How does a small protein grip a surface where exposed tryptophans lie among acidic side chains? The rings offer nonpolar area to cover, while the carboxylates need charged or hydrogen-bonding partners in exchange for any water they lose. That is the problem at this site on a bacterial polymerase nucleotidyl transferase domain-containing protein.

Target sequence: MVDPTVVTVVRNYLQTLHDYGLEVRFGVVFGSWGHGKADEWSDIDLLVVSPRFDNQRNRRDVDLLWRLAARSDSRIEPIPCGERQWLEDNSSAIVEIARREGEPIHLPGQDNVVDAQNK

Starting minibinder, 66 residues long: SRERILARREVKDIVALGTDPAETRRRANAVFARVAGRISPEARAALASMDLTPGNMTEIKRLMLQ

All structures and effects on binding described here are computed predictions, not laboratory measurements.

The binder's first helix lays R2, I5 and L6 against target W41 and pairs R8, R9 and K12 with an acidic patch, target D43 and E77. Binder K12, A16, P54 and M57 gather around target W66, with binder L17 and K61 adding contacts nearby. Each trial edits the best design so far, called the parent.

## Trial 1: A16P

Binder A16, in the first helix, rests against target W66. What happens with A16P?

Predicted binding is greatly reduced, and the binder can no longer be placed reliably on the target. Proline lacks the backbone NH that a helix uses for hydrogen bonding, so it may distort this segment.

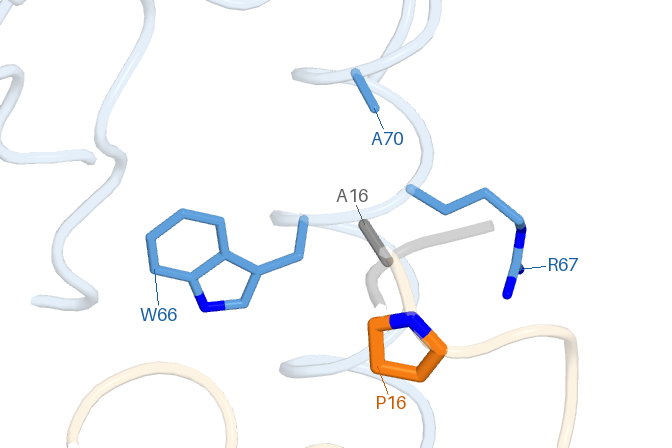
A16P is laid onto the parent's pose near target W66, R67 and A70, with the old side chain gray, the new one orange and target residues blue. Dashes in these pictures mark polar contacts in a single prediction; a bond that most other predictions lack is treated as absent in the text.

## Trial 2: A16R

Arginine can lie flat on an aromatic ring. How does A16R compare with alanine's contact on target W66?

It is a far poorer predicted binder, with no dependable bound arrangement. The long, charged side chain probably does not fit the space that a methyl group occupies.

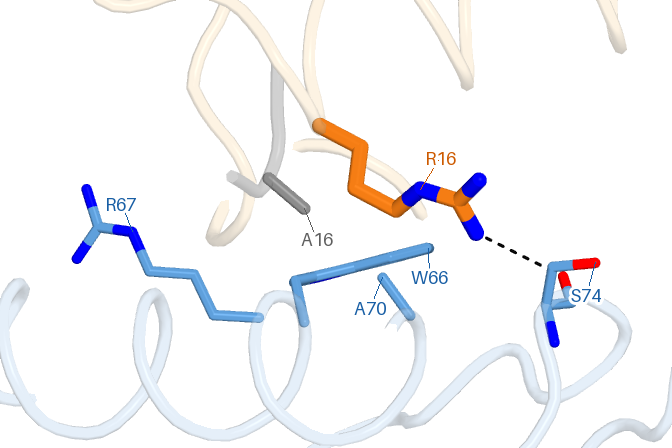
A16R is shown with target W66, R67, A70 and S74.

## Trial 3: A16L

What if the alanine against target W66 grows but stays nonpolar, as in A16L?

The edit is predicted to be very damaging, and the binder's placement becomes uncertain. Since leucine is uncharged and comfortable in helices, bulk is the likely difficulty.

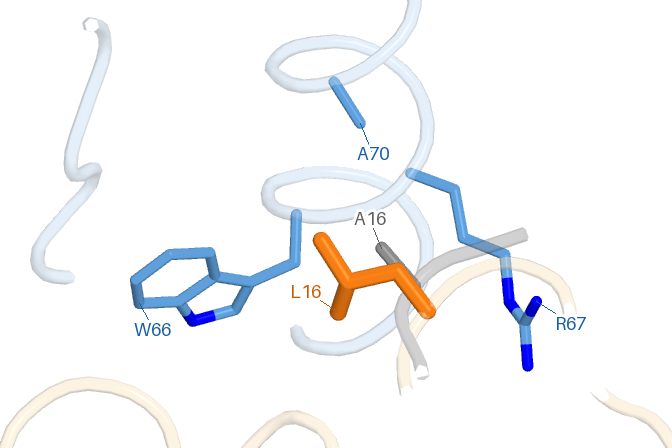
A16L is shown with target W66, R67 and A70.

## Trial 4: R2P

Binder R2 leans on target W41 from the very start of the first helix. What does R2P do here?

Predicted binding is essentially unchanged, and the parent is kept. Proline still touches W41, suggesting that this contact needs no positive charge. A helix's first turn also generally accepts proline, because its NH groups have no helical partners to lose.

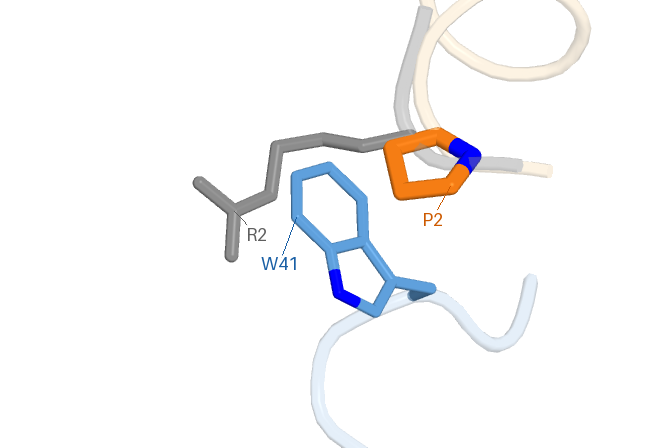
R2P appears beside target W41.

## Trial 5: D13P

Further along that helix, binder D13 only grazes target A70 and S74. How does D13P fare?

It is predicted to impair binding, and no trustworthy complex emerges. Even a residue with little contact contributes backbone, and proline here may disturb the helix that positions binder K12 and A16.

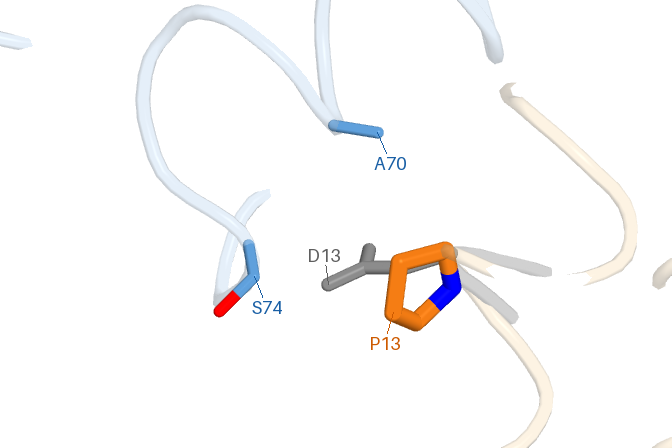
D13P appears beside target A70 and S74.

## Trial 6: A16K

Lysine is flexible and unbranched. What follows when A16K puts it in place of the alanine touching target W66?

Predicted binding is sharply reduced. The docking is too uncertain to yield contacts, but alongside arginine and leucine, this result suggests there is little room at position 16.

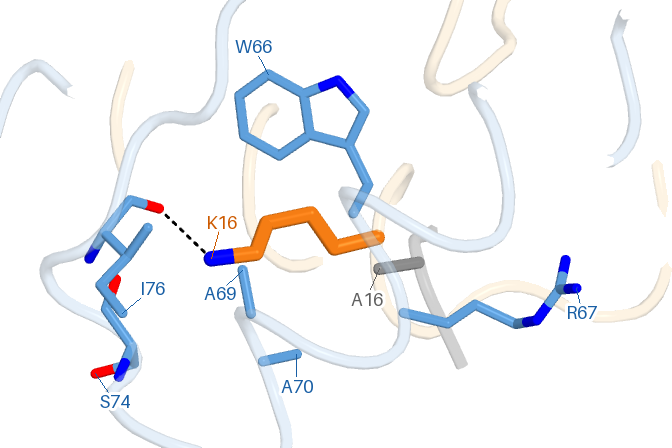
A16K is drawn among target W66, R67, A69, A70, S74 and I76.

## Trial 7: R8W

Binder R8, in the first helix, forms a salt bridge with target D43. What comes of trading that charge for an aromatic ring with R8W?

Predicted binding is greatly improved, and this design becomes the parent. W8 lies against target E77 and hydrogen-bonds to it. Meanwhile, binder R9 loses contact with target R75, and binder K12 loses its hydrogen bond to the backbone of target I76. The indole may suit the acidic patch because it combines a broad, rigid surface with an NH donor.

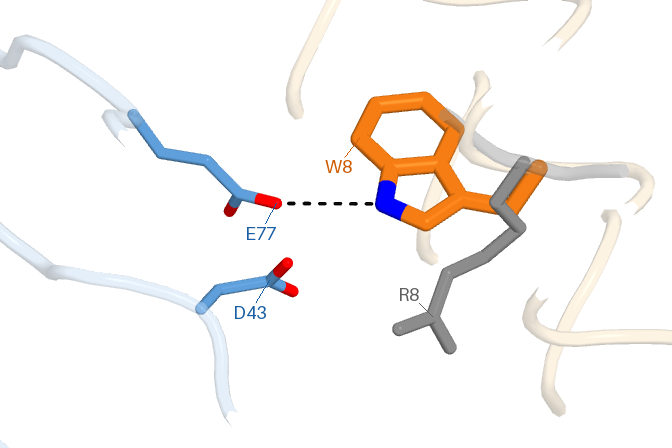
R8W is shown with target D43 and E77.

## Trial 8: P54Y

Binder P54 sits in a loop, touching target D63 and W66. How does the aromatic side chain of P54Y compare?

The variant is a much poorer predicted binder. Tyrosine keeps the W66 contact but not the one with D63, and binder K12 loses its salt bridge to target E77. New contacts from binder R9 to target R75, and from binder D13 to target A70 and S74, suggest that the binder shifts to accommodate the ring.

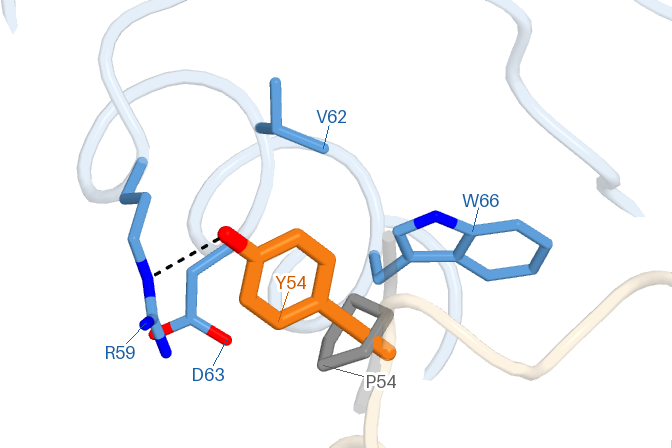
P54Y is shown with target R59, V62, D63 and W66.

## Trial 9: M57L

From the fourth helix, binder M57 meets target W66. Does M57L, a swap between nonpolar residues of similar size, make a difference?

It does: predicted binding is reduced. Leucine still meets W66, so the contacts alone do not explain the loss. Methionine's flexible, unbranched chain may follow the ring more closely.

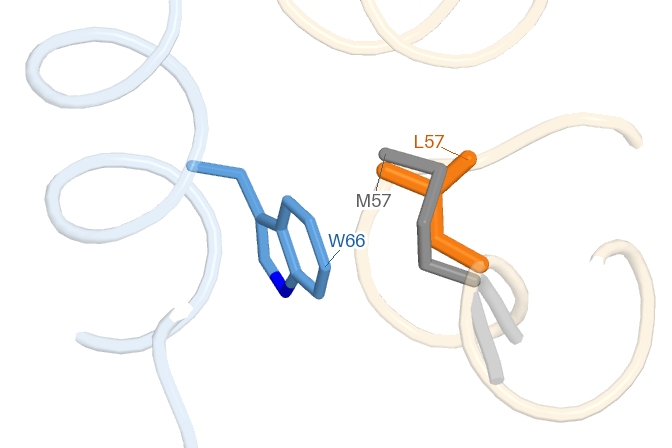
M57L appears beside target W66.

## Trial 10: W8K

Binder W8 rests on target E77 and hydrogen-bonds to it. What happens when W8K offers the acidic patch a positive charge instead?

The edit is predicted to impair binding severely. K8 forms salt bridges with target D43 and E77, but binder K12 loses its bridge to E77 and binder K61 loses one to D43. The new lysine may merely compete with its neighbors while giving up the indole's packing.

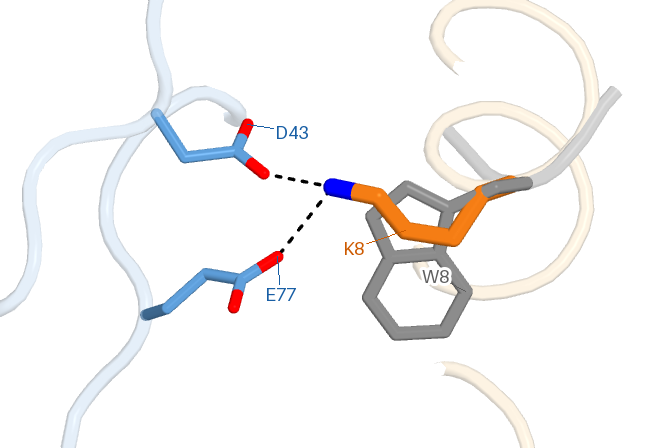
W8K is drawn with target D43 and E77.

## Trial 11: K61Y

In the parent, K61 of the fourth helix lies along target E77 and forms salt bridges with it and target D43. What does an aromatic hydrogen-bond donor do here, in K61Y?

Predicted binding is strongly reduced. Tyrosine hardly reaches either acid, and binder K12 loses its bridge to E77. This position seems to need a flexible, positive side chain.

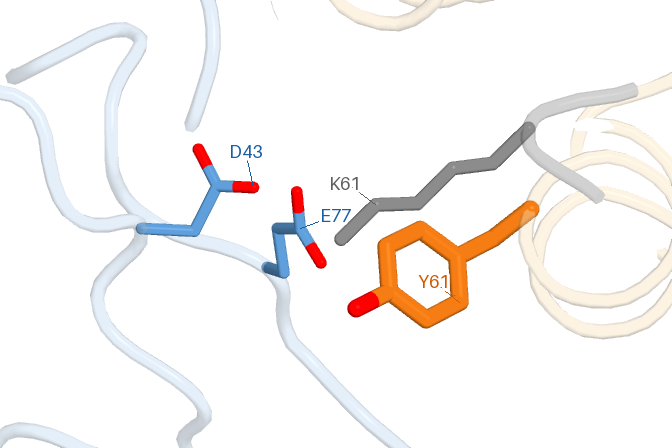
K61Y is drawn with target D43 and E77.

## Trial 12: L17I

Binder L17, in the first helix, contacts target A70. How much does it matter that L17I moves the side chain's branch point?

It matters a great deal, for the edit is predicted to be highly damaging. Isoleucine still contacts A70, leaving no obvious explanation at the interface. Branching next to the backbone may fit this part of the helix poorly.

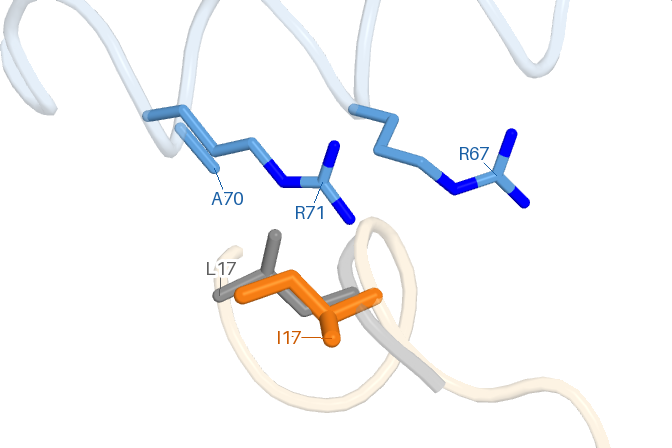
L17I is shown with target R67, A70 and R71.

## Trial 13: A16I

With W8 in the parent, binder A16 still sits against target W66. What is the effect of A16I?

The result is a far poorer predicted binder. Isoleucine touches target W66, R67 and A70, and its backbone hydrogen-bonds to R67. Binder P54 gains a backbone hydrogen bond to W66 and binder K61 a salt bridge to target D45, but binder L17 leaves A70. The added contacts probably reflect a crowded interface that has to rearrange.

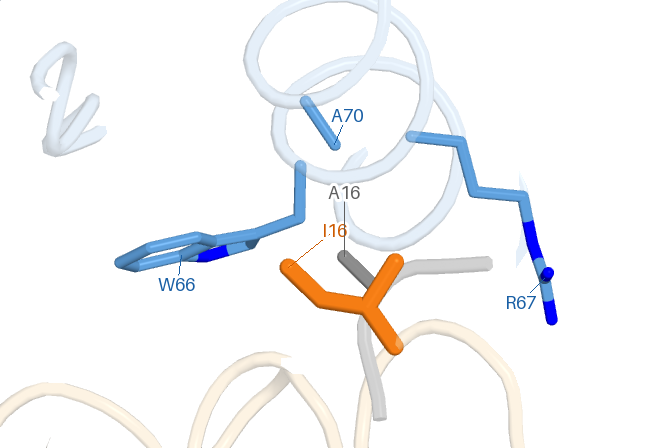
A16I is shown with target W66, R67 and A70.

## Trial 14: M57V

What happens when M57V shortens the methionine that reaches target W66?

Predicted binding is greatly reduced. Valine still touches the ring, but binder K12 loses its salt bridge to target E77, and binder L17 picks up target R71. The binder may tilt to bring the shorter side chain into contact, which would fit the milder loss with leucine.

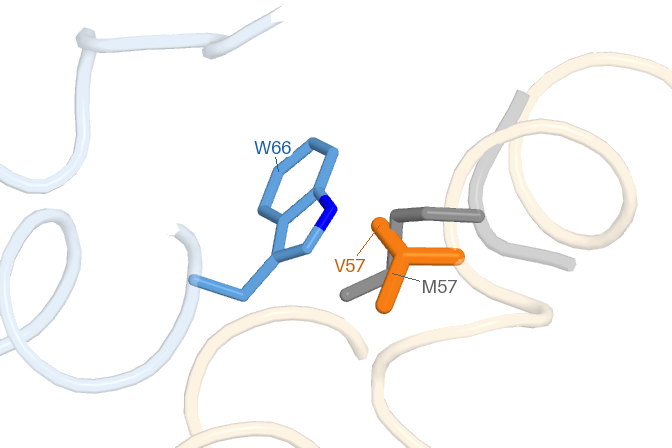
M57V appears beside target W66.

## Trial 15: P54L

P54L replaces the loop proline on target D63 and W66 with a more flexible aliphatic residue. How does the design respond?

The edit is predicted to impair binding substantially. Leucine retains both contacts, while binder R9 gains target S74 and R75 and binder D13 gains target A70. As with tyrosine, binder K12 loses its bridge to target E77, hinting that proline's constrained backbone helps seat the whole interface.

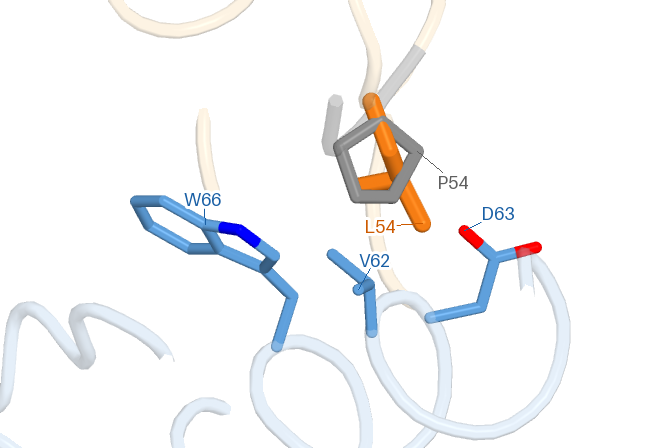
P54L is drawn with target V62, D63 and W66.

## Trial 16: P54W

And if that proline, beside target D63 and W66, gives way to the broad ring of P54W?

Predicted binding is much reduced. Tryptophan spreads over target R59, V62 and W66 and hydrogen-bonds to D63. Binder R9 and D13 gain the same contacts as with tyrosine, and the bridge from binder K12 to target E77 again disappears. Extra local surface apparently cannot replace proline's compact shape.

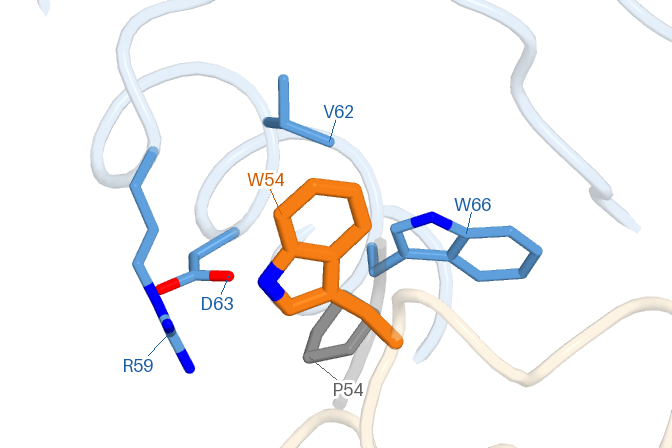
P54W is drawn with target R59, V62, D63 and W66.

## Trial 17: L17T

L17T puts a smaller, polar residue where leucine meets target A70. Which way does the prediction move?

Predicted binding is reduced, though less than with isoleucine. Threonine only brushes A70, while binder K12 settles against target E77 and binder P54 gains contact with target V62 and a backbone hydrogen bond to target W66. Both replacements branch next to the backbone, so shape may matter more here than polarity.

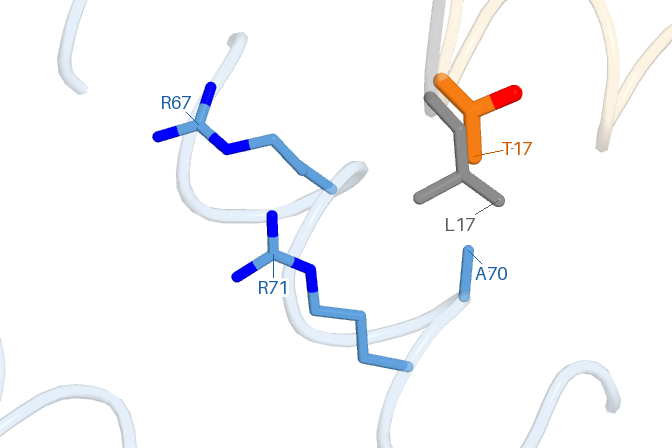
L17T is shown with target R67, A70 and R71.

## Trial 18: T58R

Binder T58, in the fourth helix, makes no consistent contact with the target. What does T58R change?

The edit is predicted to be advantageous and is carried forward in the new parent. Arginine reaches target I79 on a strand, and binder K12 gains packing against target E77. Because the new partner is nonpolar, the benefit plausibly comes from arginine's length and hydrocarbon stem, perhaps helped by its greater preference for helices.

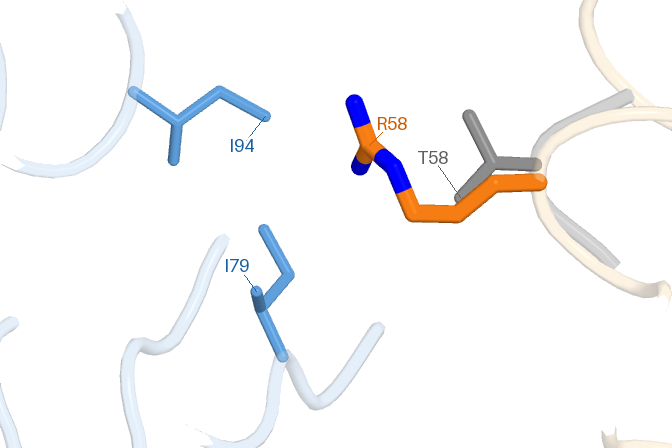
T58R appears with target I79 and I94.

## Trial 19: K12E

From the first helix, binder K12 forms salt bridges with target D43 and E77, lies against target W66 and E77, and hydrogen-bonds to the backbone of target S74. What does reversing its charge with K12E do?

It is predicted to be severely damaging, leaving no reliable bound position, so the parent stays. Glutamate is probably repelled by both acids, and it cannot donate lysine's hydrogen bond.

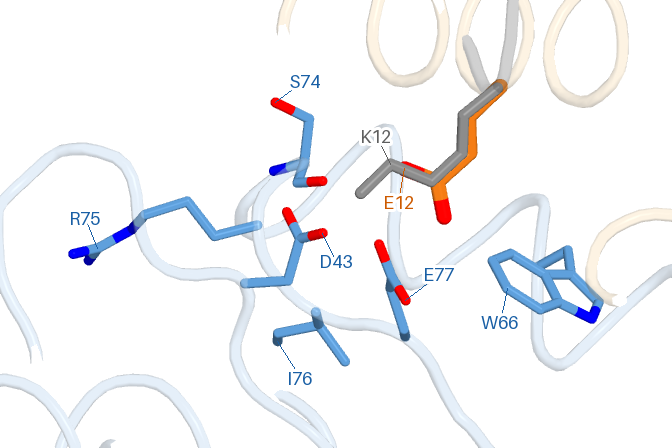
K12E is laid onto the parent's pose among target D43, W66, S74, R75, I76 and E77.

## What the target asks of a binder

The best design carries R8W/T58R and is a far better predicted binder than the starting one.

Final sequence: SRERILAWREVKDIVALGTDPAETRRRANAVFARVAGRISPEARAALASMDLTPGNMREIKRLMLQ

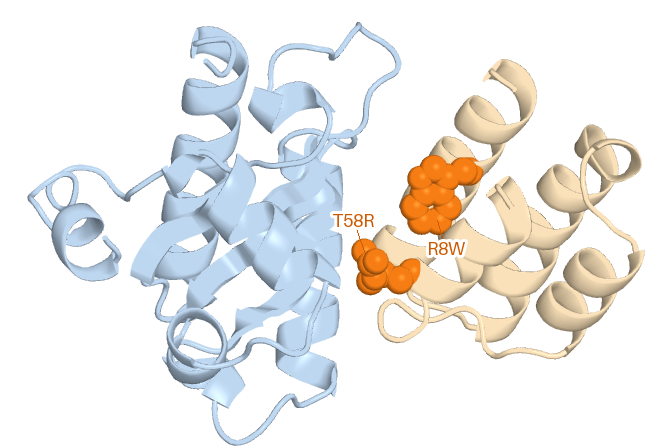
The final complex shows the target in pale blue and the binder in pale orange, with the R8W/T58R side chains as orange spheres.

At target D43 and E77, the predictions favor an aromatic hydrogen-bond donor among positive charges. In the final complex, binder W8 hydrogen-bonds to both acids, binder K12 and K61 form salt bridges with both, and binder R9 pairs with D43. Arginine or lysine at position 8, glutamate at 12 and tyrosine at 61 are all disfavored.

Around target W66, they favor a close fit: a small alanine at binder position 16, a rigid proline at 54 and an unbranched methionine at 57, with leucine at 17 against target A70. Toward the edges, they favor a long arginine at binder position 58 reaching target I79. Binder R2, L6 and R9 cover target W41, and proline is predicted to be tolerated at position 2.

The predictions argue against proline deeper in the first helix, extra bulk at binder positions 16 and 54, and branching next to the backbone at 17 and 57. Added contacts appear to help only when they leave the fit around target W66 and the charge pairing at target E77 intact.